Side-chain replacements in a minibinder against a DUF429 domain protein

The starting design is a helical minibinder of 71 residues, and modelling gives it no reliable position on its target, a DUF429 domain-containing protein from Candidatus Altarchaeota. All structures and binding outcomes here are computed predictions, with no measurements behind them.

Target sequence: MKVVGIDLAGNPKNDTGFCSMEVKDDKKHVSTQILHSDSEIIDKLKEIKPELIAIDAPLTYKGVNRKCDNDLQKYGALPVTLRGMEVLAKRGTKLADELKRMNFKFIEVFSTATAKILGFHDKKETVMQKNLIKSGIEGDVGRRFLTKDELDAIFAAMTAYLYVSNSTETIGDDNESIIIPKV

Starting binder: MILTSAEARREAFRFFRETDATDEELFAFIREQLLPRVAELSGSEELVRRAGRIIQGYLAALDAAEARRRQ

Modelled complex:
């Protein structure tokens, strides 16, 4: 099984975290990198052909606050009407439209919520990365320091894996929802 | 012995992975054993001390600066 997690930046000049996760015999192996443009992201997805893509960004934008963001405020979710979030939501919606046209399967996730729910979250990125290593995740996470963007991409990929494994819940409404781990 | 930014990051990660170091111990290792040996920082104790305040972020910043120099 292979899934992808994406920590999308609002501006393509900023770093987007990208994680490919392969799961065999309950062992998780991650490959992480930083990407920038939508074409770079799409080219990688075409190479990987993942079973599911999880994107840590709003994939809908209607110019008003979303119920799913309100419902996840306790984990730090921000409304799409804030200027920085608006740019991200517009990019996320455009990317989601492109992925639909290419018949990719994808979900919207919230990496910070996943990290907190599963017990990996810490203010210090080194502590978060050590927690991931101690959990038995292999690959790039055990080979070099990862950036926050790469760590968030791992949490997005973990949410995709849990979704395929029927271990998530859907937050929000029929039109706009975020997938989080079920405890 | 003088280190590149990439070599220093690999040594820091080896220490991080191979020991049960706390963040404070990792930070001290980077500040005291690695940063004085980094080519961009050698010869300036003040730069070494300032750099040592930002563990993971500073190593990423050194890598970014090196990547720009290769351009």
């Amino acid at each position: 099984m292979k899934v992808v997690g994406i920590d999308l930046a609002g501006n393509p000049k900023n770093d987007t975290g990208f994680c490919s996760m392969e799961v065999k015999d309950d062992k998780k192996h991650v490959s992480t990198q930083i990407l920038h443009s939508d074409s770079e992201i799409i080219d990688k997805l075409k190479e990987i052909k993942p079973e599911l893509i999880a994107i840590d960004a709003p994939l809908t934008y209607k110019g008003v606050n979303r119920k799913c963001d309100n419902d996840l405020q306790k984990y730090g979710a921000l409304p799409v009407t804030l200027r920085g979030m608006e740019v991200l939501a517009k990019r996320g919606t455009k990317l989601a439209d492109e992925l639909k046209r290419m018949n990719f399967k994808f979900i919207e996730v919230f990496s910070t919520a996943t990290a907190k729910i599963l017990g990996f979250h810490d203010k210090k990125e080194t502590v978060m990365q050590k927690n991931l290593i101690k959990s038995g995740i292999e690959g790039d996470v055990g080979r070099r320091f990862l950036t926050k963007d790469e760590l968030d991409a791992i949490f997005a990929a973990m949410t995709a894996y849990l979704y395929v494994s029927n271990s998530t819940e859907t937050i929000g409404d029929d039109n706009e929802s975020i997938i989080i781990p079920k405890v | 012995m003088i280190l590149t930014s990439a070599e220093a990051r690999r040594e820091a990660f080896r220490f991080f992975r191979e020991t049960d170091a706390t963040d404070e111990e990792l930070f001290a290792f980077i500040r005291e054993q690695l940063l004085p040996r980094v080519a961009e920082l050698s010869g300036s104790e003040e730069l070494v001390r300032r750099a040592g305040r930002i563990i993971q972020g500073y190593l990423a910043a050194l890598d970014a600066a090196e990547a720009r120099r290769r351009q």

Each trial makes replacements in the working design, the best binder so far, and is compared with it.

Trial 1. F13T/E24D trades an aromatic ring in the binder's helix 1 for threonine and shortens an acid in helix 2. Neither old residue has known target contacts. True or false: the variant is predicted to bind less tightly? Result: True, predicted binding weakens. The binder still has no dependable pose, so contacts cannot explain the drop.

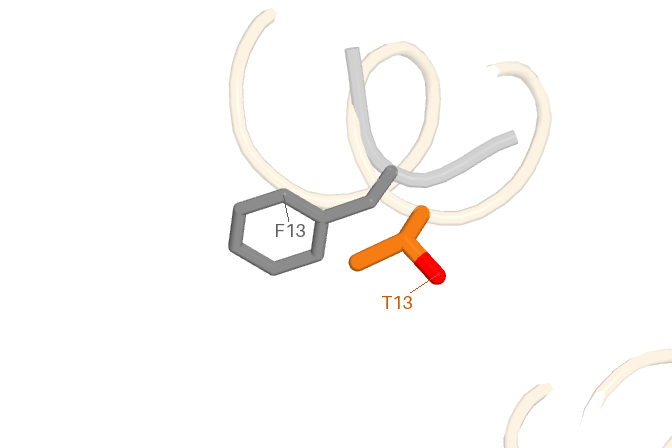
F13T, with the old binder laid onto the new pose, the old side chain gray and the new one orange; target residues would be blue, but none is close enough to draw. In every panel, a dashed line is a polar contact in that particular model; the text counts only contacts that most of the models share.

Trial 2. A64R puts a long, positive side chain in the binder's helix 4, where Ala64 has no established partner. Is it likely to make the binder stickier? Result: No, predicted binding is about the same. The placement stays uncertain, and the working design is unchanged.

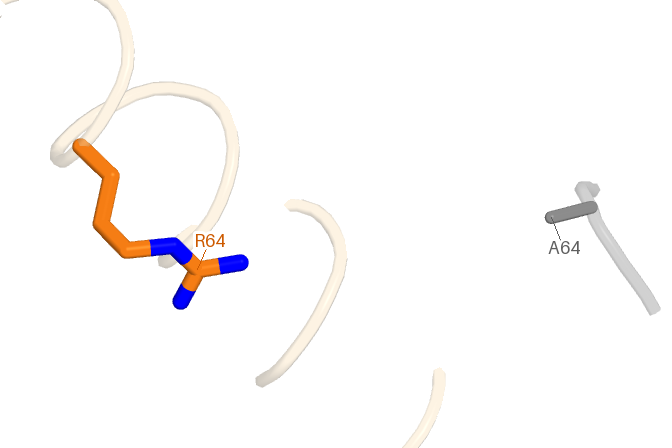
A64R, with the old binder laid onto the new pose and no target residue near enough to show.

Trial 3. T22D adds a negative charge just before the binder's helix 2, at a loop position with no known contacts. How does it compare with the working design? Result: It is predicted to outperform it, and T22D is carried forward. The binder now has a credible pose, though Asp22 makes no lasting contact with the target. Aspartate often stabilizes the start of a helix, so it may help by steadying the binder's own shape.

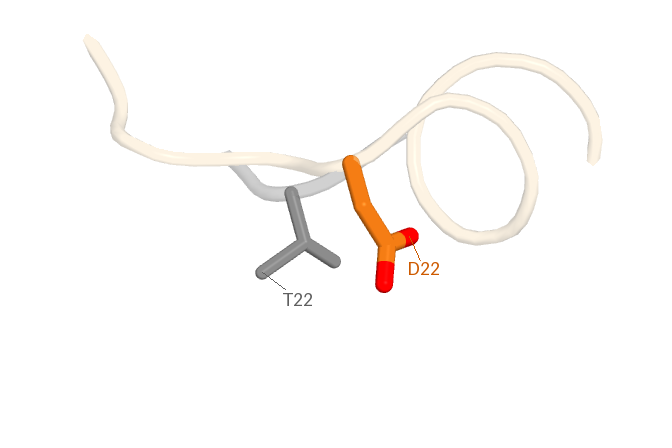
T22D, with no target residue close enough to draw.

Trial 4. F13V puts a small, branched side chain in place of the binder's Phe13, which lies against the target loop formed by Gly142, Arg143, Arg144 and Phe145. True or false: the modelled complex is weaker? Result: True, predicted binding is much weaker. The pose becomes unreliable, perhaps because valine cannot cover the surface that the ring does.

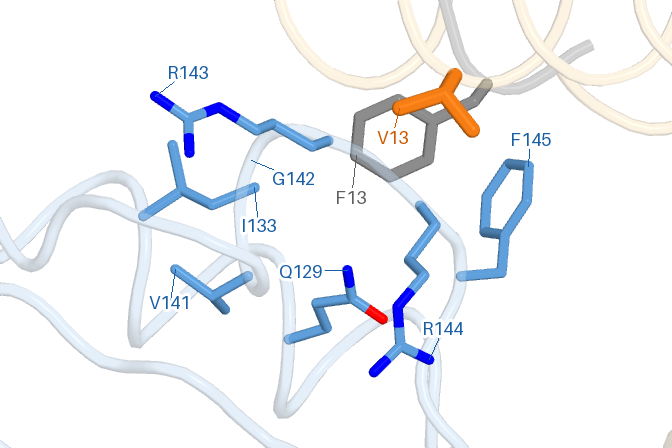
F13V beside target Gln129, Ile133 and Val141 through Phe145.

Trial 5. F15L/R17L places two leucines in the binder's helix 1. Phe15 has no consistent target contact, while Arg17 hydrogen-bonds to the backbone of target Gly142. Is the pair likely to make the binder stickier? Result: No, it is predicted to be far less sticky. No clear pose remains. Leucine's side chain cannot supply arginine's hydrogen bond, but this trial alone cannot divide the loss between the replacements.

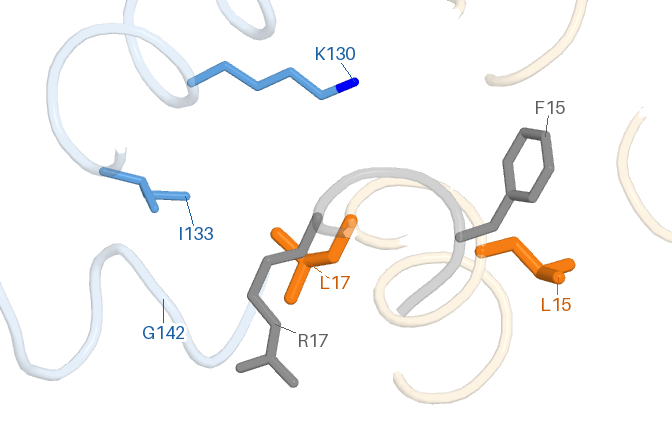
F15L/R17L with target Lys130, Ile133 and Gly142.

Trial 6. F13D/T19S swaps the binder's ring on the target loop for an acid and trims binder Thr19, a loop residue whose backbone hydrogen-bonds to target Lys130. How does the variant fare? Result: It is predicted to fall far short of the working design. Its placement is unresolved. Aspartate offers little surface for packing and is costly to shield from water, although T19S may also contribute.

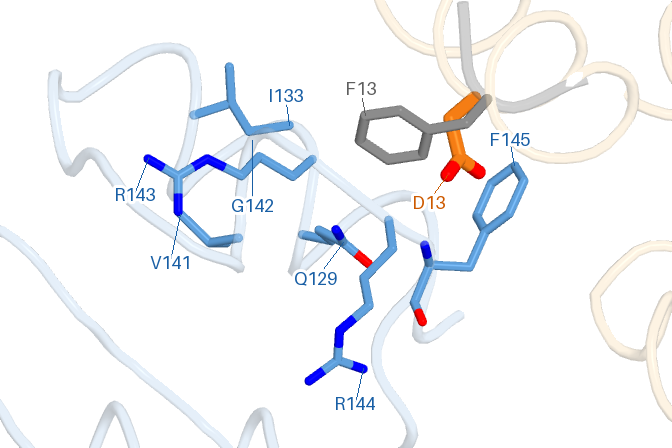
F13D laid onto the earlier design's pose, near target Gln129, Ile133 and Val141 through Phe145.

Trial 7. F13R/D20E puts a positive charge where the binder's Phe13 meets the target loop and lengthens binder Asp20, a loop residue that grazes target Lys134. True or false: predicted binding weakens? Result: True, and by a wide margin. The model no longer settles on a pose. Arginine may be unwelcome beside the target's Arg143 and Arg144, but its effect is not separated from that of D20E.

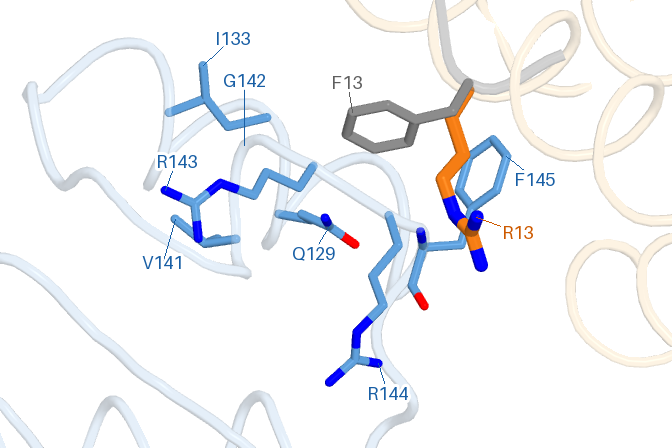
F13R laid onto the earlier design's pose, near target Gln129, Ile133 and Val141 through Phe145.

Trial 8. R17L, now alone, removes the binder arginine that hydrogen-bonds to target Gly142. Is the binder likely to be stickier? Result: No, it is predicted to be less sticky. The pose is again uncertain, which suggests that the hydrogen bond helps position helix 1. The drop is smaller than with F15L/R17L, so binder Phe15 may matter too, perhaps within the fold.

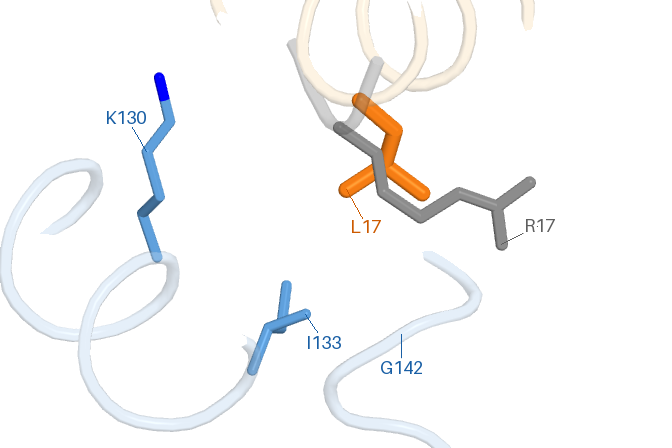
R17L with target Lys130, Ile133 and Gly142.

Trial 9. A12V enlarges a residue in the binder's helix 1 that only brushes target Phe145. How does the extra bulk affect the design? Result: The variant is predicted to underperform. It has no trustworthy pose. Valine may crowd the target's ring, and its branched side chain also suits a helix less well than alanine.

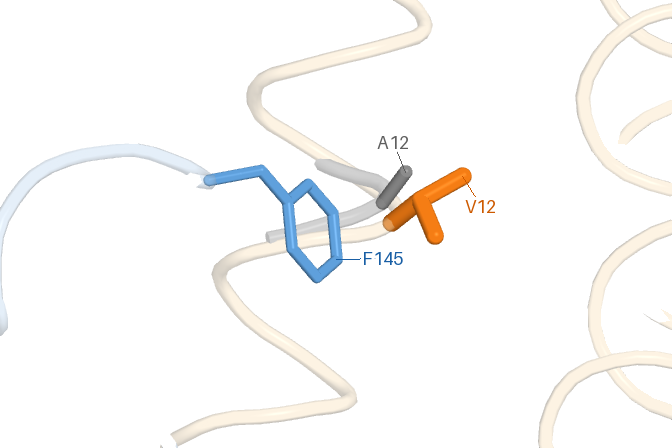
A12V next to target Phe145.

Trial 10. F13M offers a flexible hydrophobic chain in place of the binder ring lying along target Gly142 through Phe145. True or false: the variant is expected to bind less tightly? Result: True, predicted binding is weaker. The pose loses definition, hinting that hydrophobic character alone is not enough here.

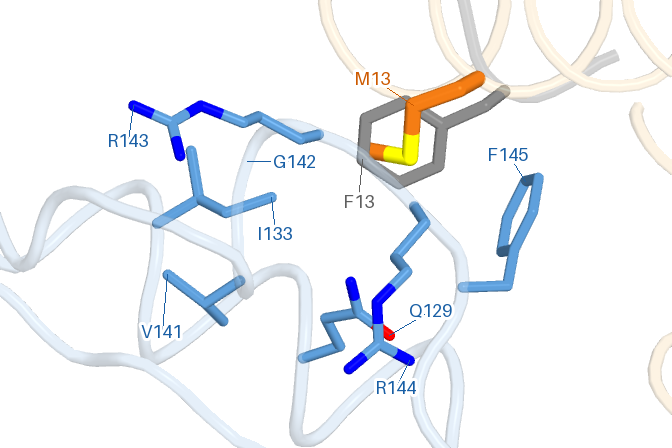
F13M beside target Gln129, Ile133 and Val141 through Phe145.

Trial 11. F13L presents a branched hydrophobic side chain to the same target loop in place of the binder's ring. Is it likely to add stickiness? Result: No, the binder is predicted to be much less sticky. No reliable placement emerges. Leucine is shorter than phenylalanine and lacks its flat face, so it probably fits the loop poorly.

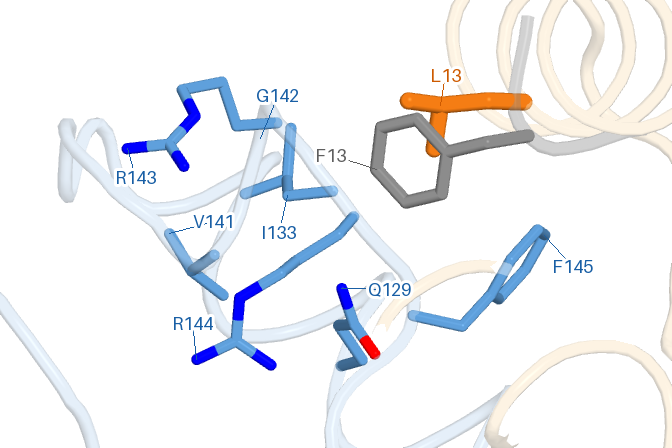
F13L beside target Gln129, Ile133 and Val141 through Phe145.

Trial 12. D20Y installs a large aromatic side chain where the binder's Asp20 lightly touches target Lys134. How does it measure up? Result: It is predicted to do far worse than the working design. The pose is lost, a bigger effect than so light a contact explains. Aspartate may support the shape of the binder's loop, or its charge may complement the nearby target lysines.

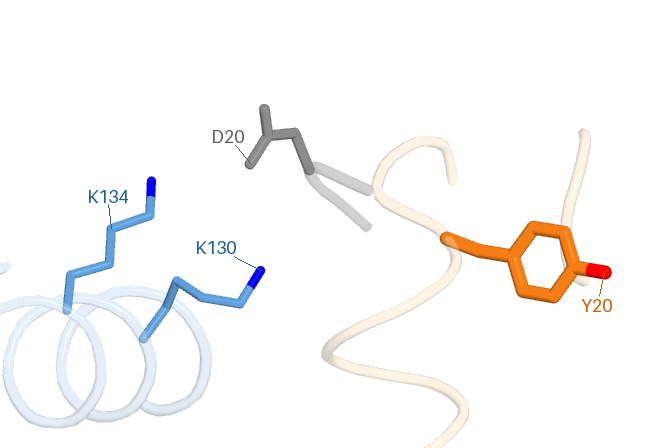
D20Y laid onto the earlier design's pose, near target Lys130 and Lys134.

Trial 13. I2P/I54S replaces two binder isoleucines, one near the N-terminus and one in the loop just before helix 4. Neither has a regular partner on the target. True or false: the variant is predicted to bind less tightly? Result: False, it is predicted to bind far more tightly, and both replacements are kept. Neither new residue engages the target, but binder Ile55 now rests against target Phe145, and binder Gln56 meets target Thr147 and hydrogen-bonds to the backbone of target Leu146. Binder Phe16 loses contact with target Gln129. Helix 4 may be seating better, though neither replacement can be credited alone.

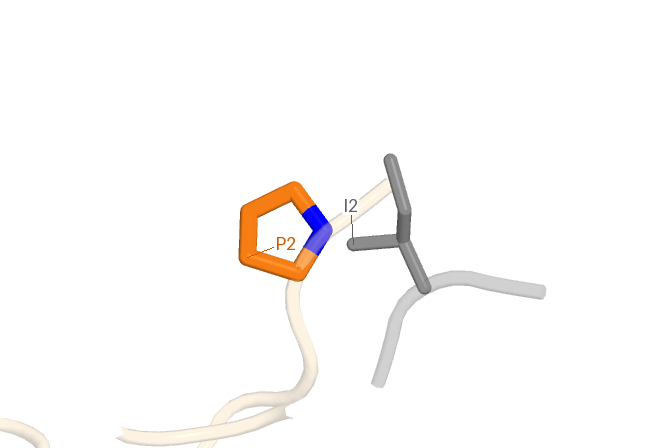
I2P, with no target residue near enough to show.

Trial 14. L41G removes the side chain of a binder loop residue that has no persistent target contact. Is it likely to make the binder stickier? Result: Yes, it is predicted to be stickier, and L41G joins the working design. Gly41 does not engage the target either, so contacts offer no explanation. Glycine may let the loop turn with less strain.

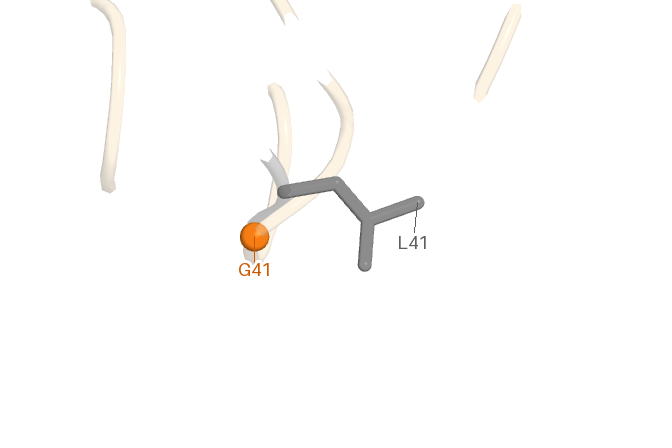
L41G, with no target residue close enough to draw.

Trial 15. F13V/Q56H shrinks the binder's ring on the target loop and replaces binder Gln56, the helix 4 residue hydrogen-bonded to the backbone of target Leu146. How does the pair compare with the working design? Result: It is predicted to underperform. Val13 still touches target Arg143 through Phe145 but loses Gly142. His56 keeps the hydrogen bond and lies against target Phe145 and Thr147, while binder Phe16 gains contact with target Ile133. Given trial 4, valine is the likelier cause, but histidine is not tested alone.

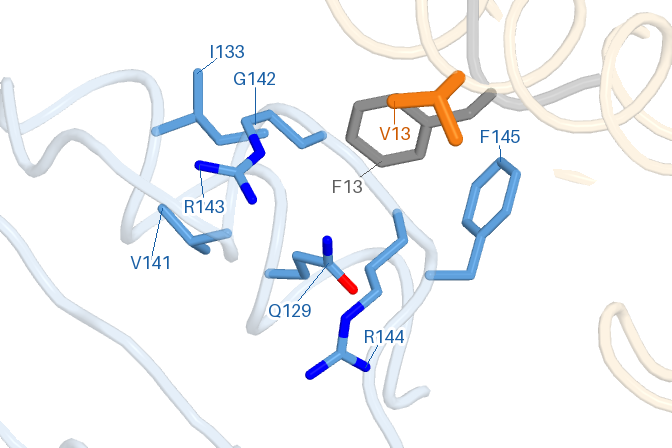
F13V near target Gln129, Ile133 and Val141 through Phe145.

Trial 16. F13L is tried in the current working design, where binder Phe13 still spans target Gly142 through Phe145. True or false: the modelled binding is weaker? Result: True, predicted binding drops sharply. Leu13 retains target Arg143 through Phe145 but misses Gly142. Elsewhere, the backbone of binder Ala21 hydrogen-bonds to target Lys130, and binder Asp23 touches target Lys124. These gains apparently cannot make up for the missing ring.

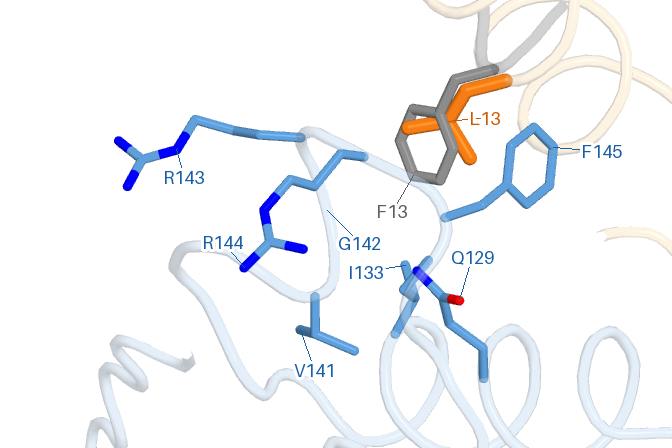
F13L near target Gln129, Ile133 and Val141 through Phe145.

Trial 17. F13M is also revisited, putting methionine where the binder's ring covers that target loop. Is it likely to improve stickiness? Result: No, the binder is predicted to be less sticky. Met13 touches the same target residues as phenylalanine, Gly142 included, so contacts alone do not explain the loss. A rigid, flat ring probably fits more snugly and gives up less freedom on binding.

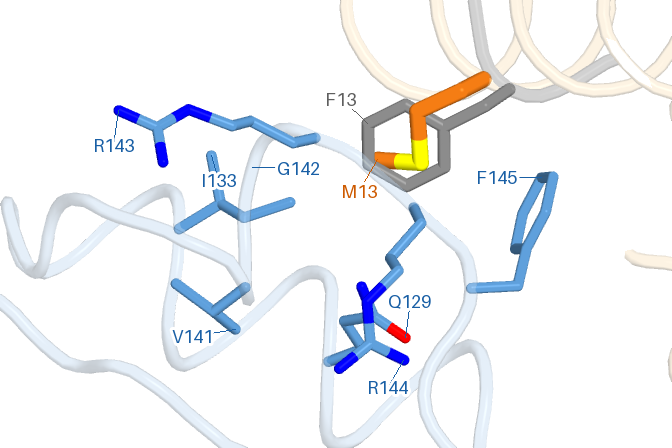
F13M near target Gln129, Ile133 and Val141 through Phe145.

Trial 18. F13A/D23E cuts the binder's ring on the target loop back to a methyl group and lengthens binder Asp23, which hydrogen-bonds from helix 2 to target Thr126. How does the variant fare? Result: It is predicted to fall well below the working design. Ala13 reaches only target Arg144 and Phe145, and binder Gln56 loses its hydrogen bond to target Leu146. Glu23 keeps the bond to target Thr126 and adds a salt bridge with target Lys124. Losing the ring probably outweighs that gain, though the replacements are not tested separately.

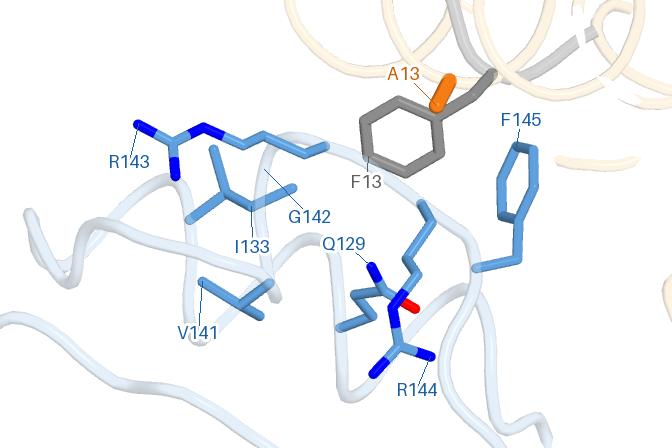
F13A near target Gln129, Ile133 and Val141 through Phe145.

The best design overall comes from trial 14 and carries I2P/T22D/L41G/I54S. It is predicted to bind far better than the starting design, with a confidently modelled interface.

Final binder: MPLTSAEARREAFRFFRETDADDEELFAFIREQLLPRVAEGSGSEELVRRAGRSIQGYLAALDAAEARRRQ

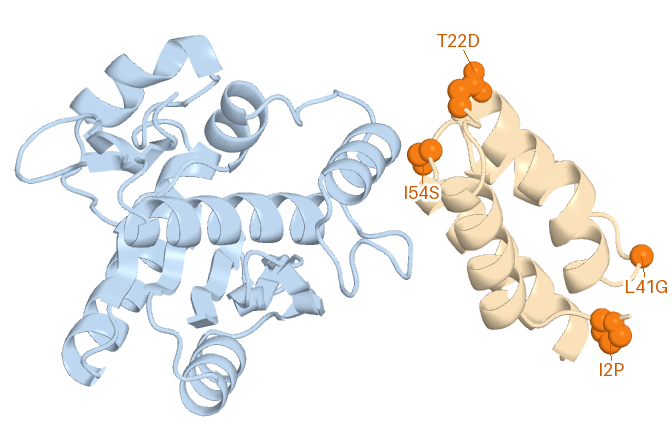
The whole final complex, with the target pale blue, the binder pale orange and the side chains that differ from the start as orange spheres.

The predictions favor a hydrophobic cluster around target Phe145, supplied by binder Ala12, Phe13, Phe16, Leu26, Ile55 and Leu59. Phenylalanine is preferred at binder position 13, where it covers target Gly142 through Phe145, and small alanine is preferred to valine at position 12. The cluster also meets a target helix, with binder Phe16 against Thr126 and Lys130 and binder Ile55 against Glu125 and Thr126.

Around this cluster, the models favor hydrogen bonds from binder Arg17 and Gln56 to the backbones of target Gly142 and Leu146, respectively. Binder Asp23 bonds to target Thr126, and the backbones of binder Phe16 and Thr19 bond to target Lys130.

The predictions argue against non-aromatic side chains at binder position 13, leucine at 17 and tyrosine at 20, and extra contacts do not by themselves signal a better design. None of the retained replacements makes lasting contact with the target, so the models also seem to favor binder loops that hold the contacting residues in place.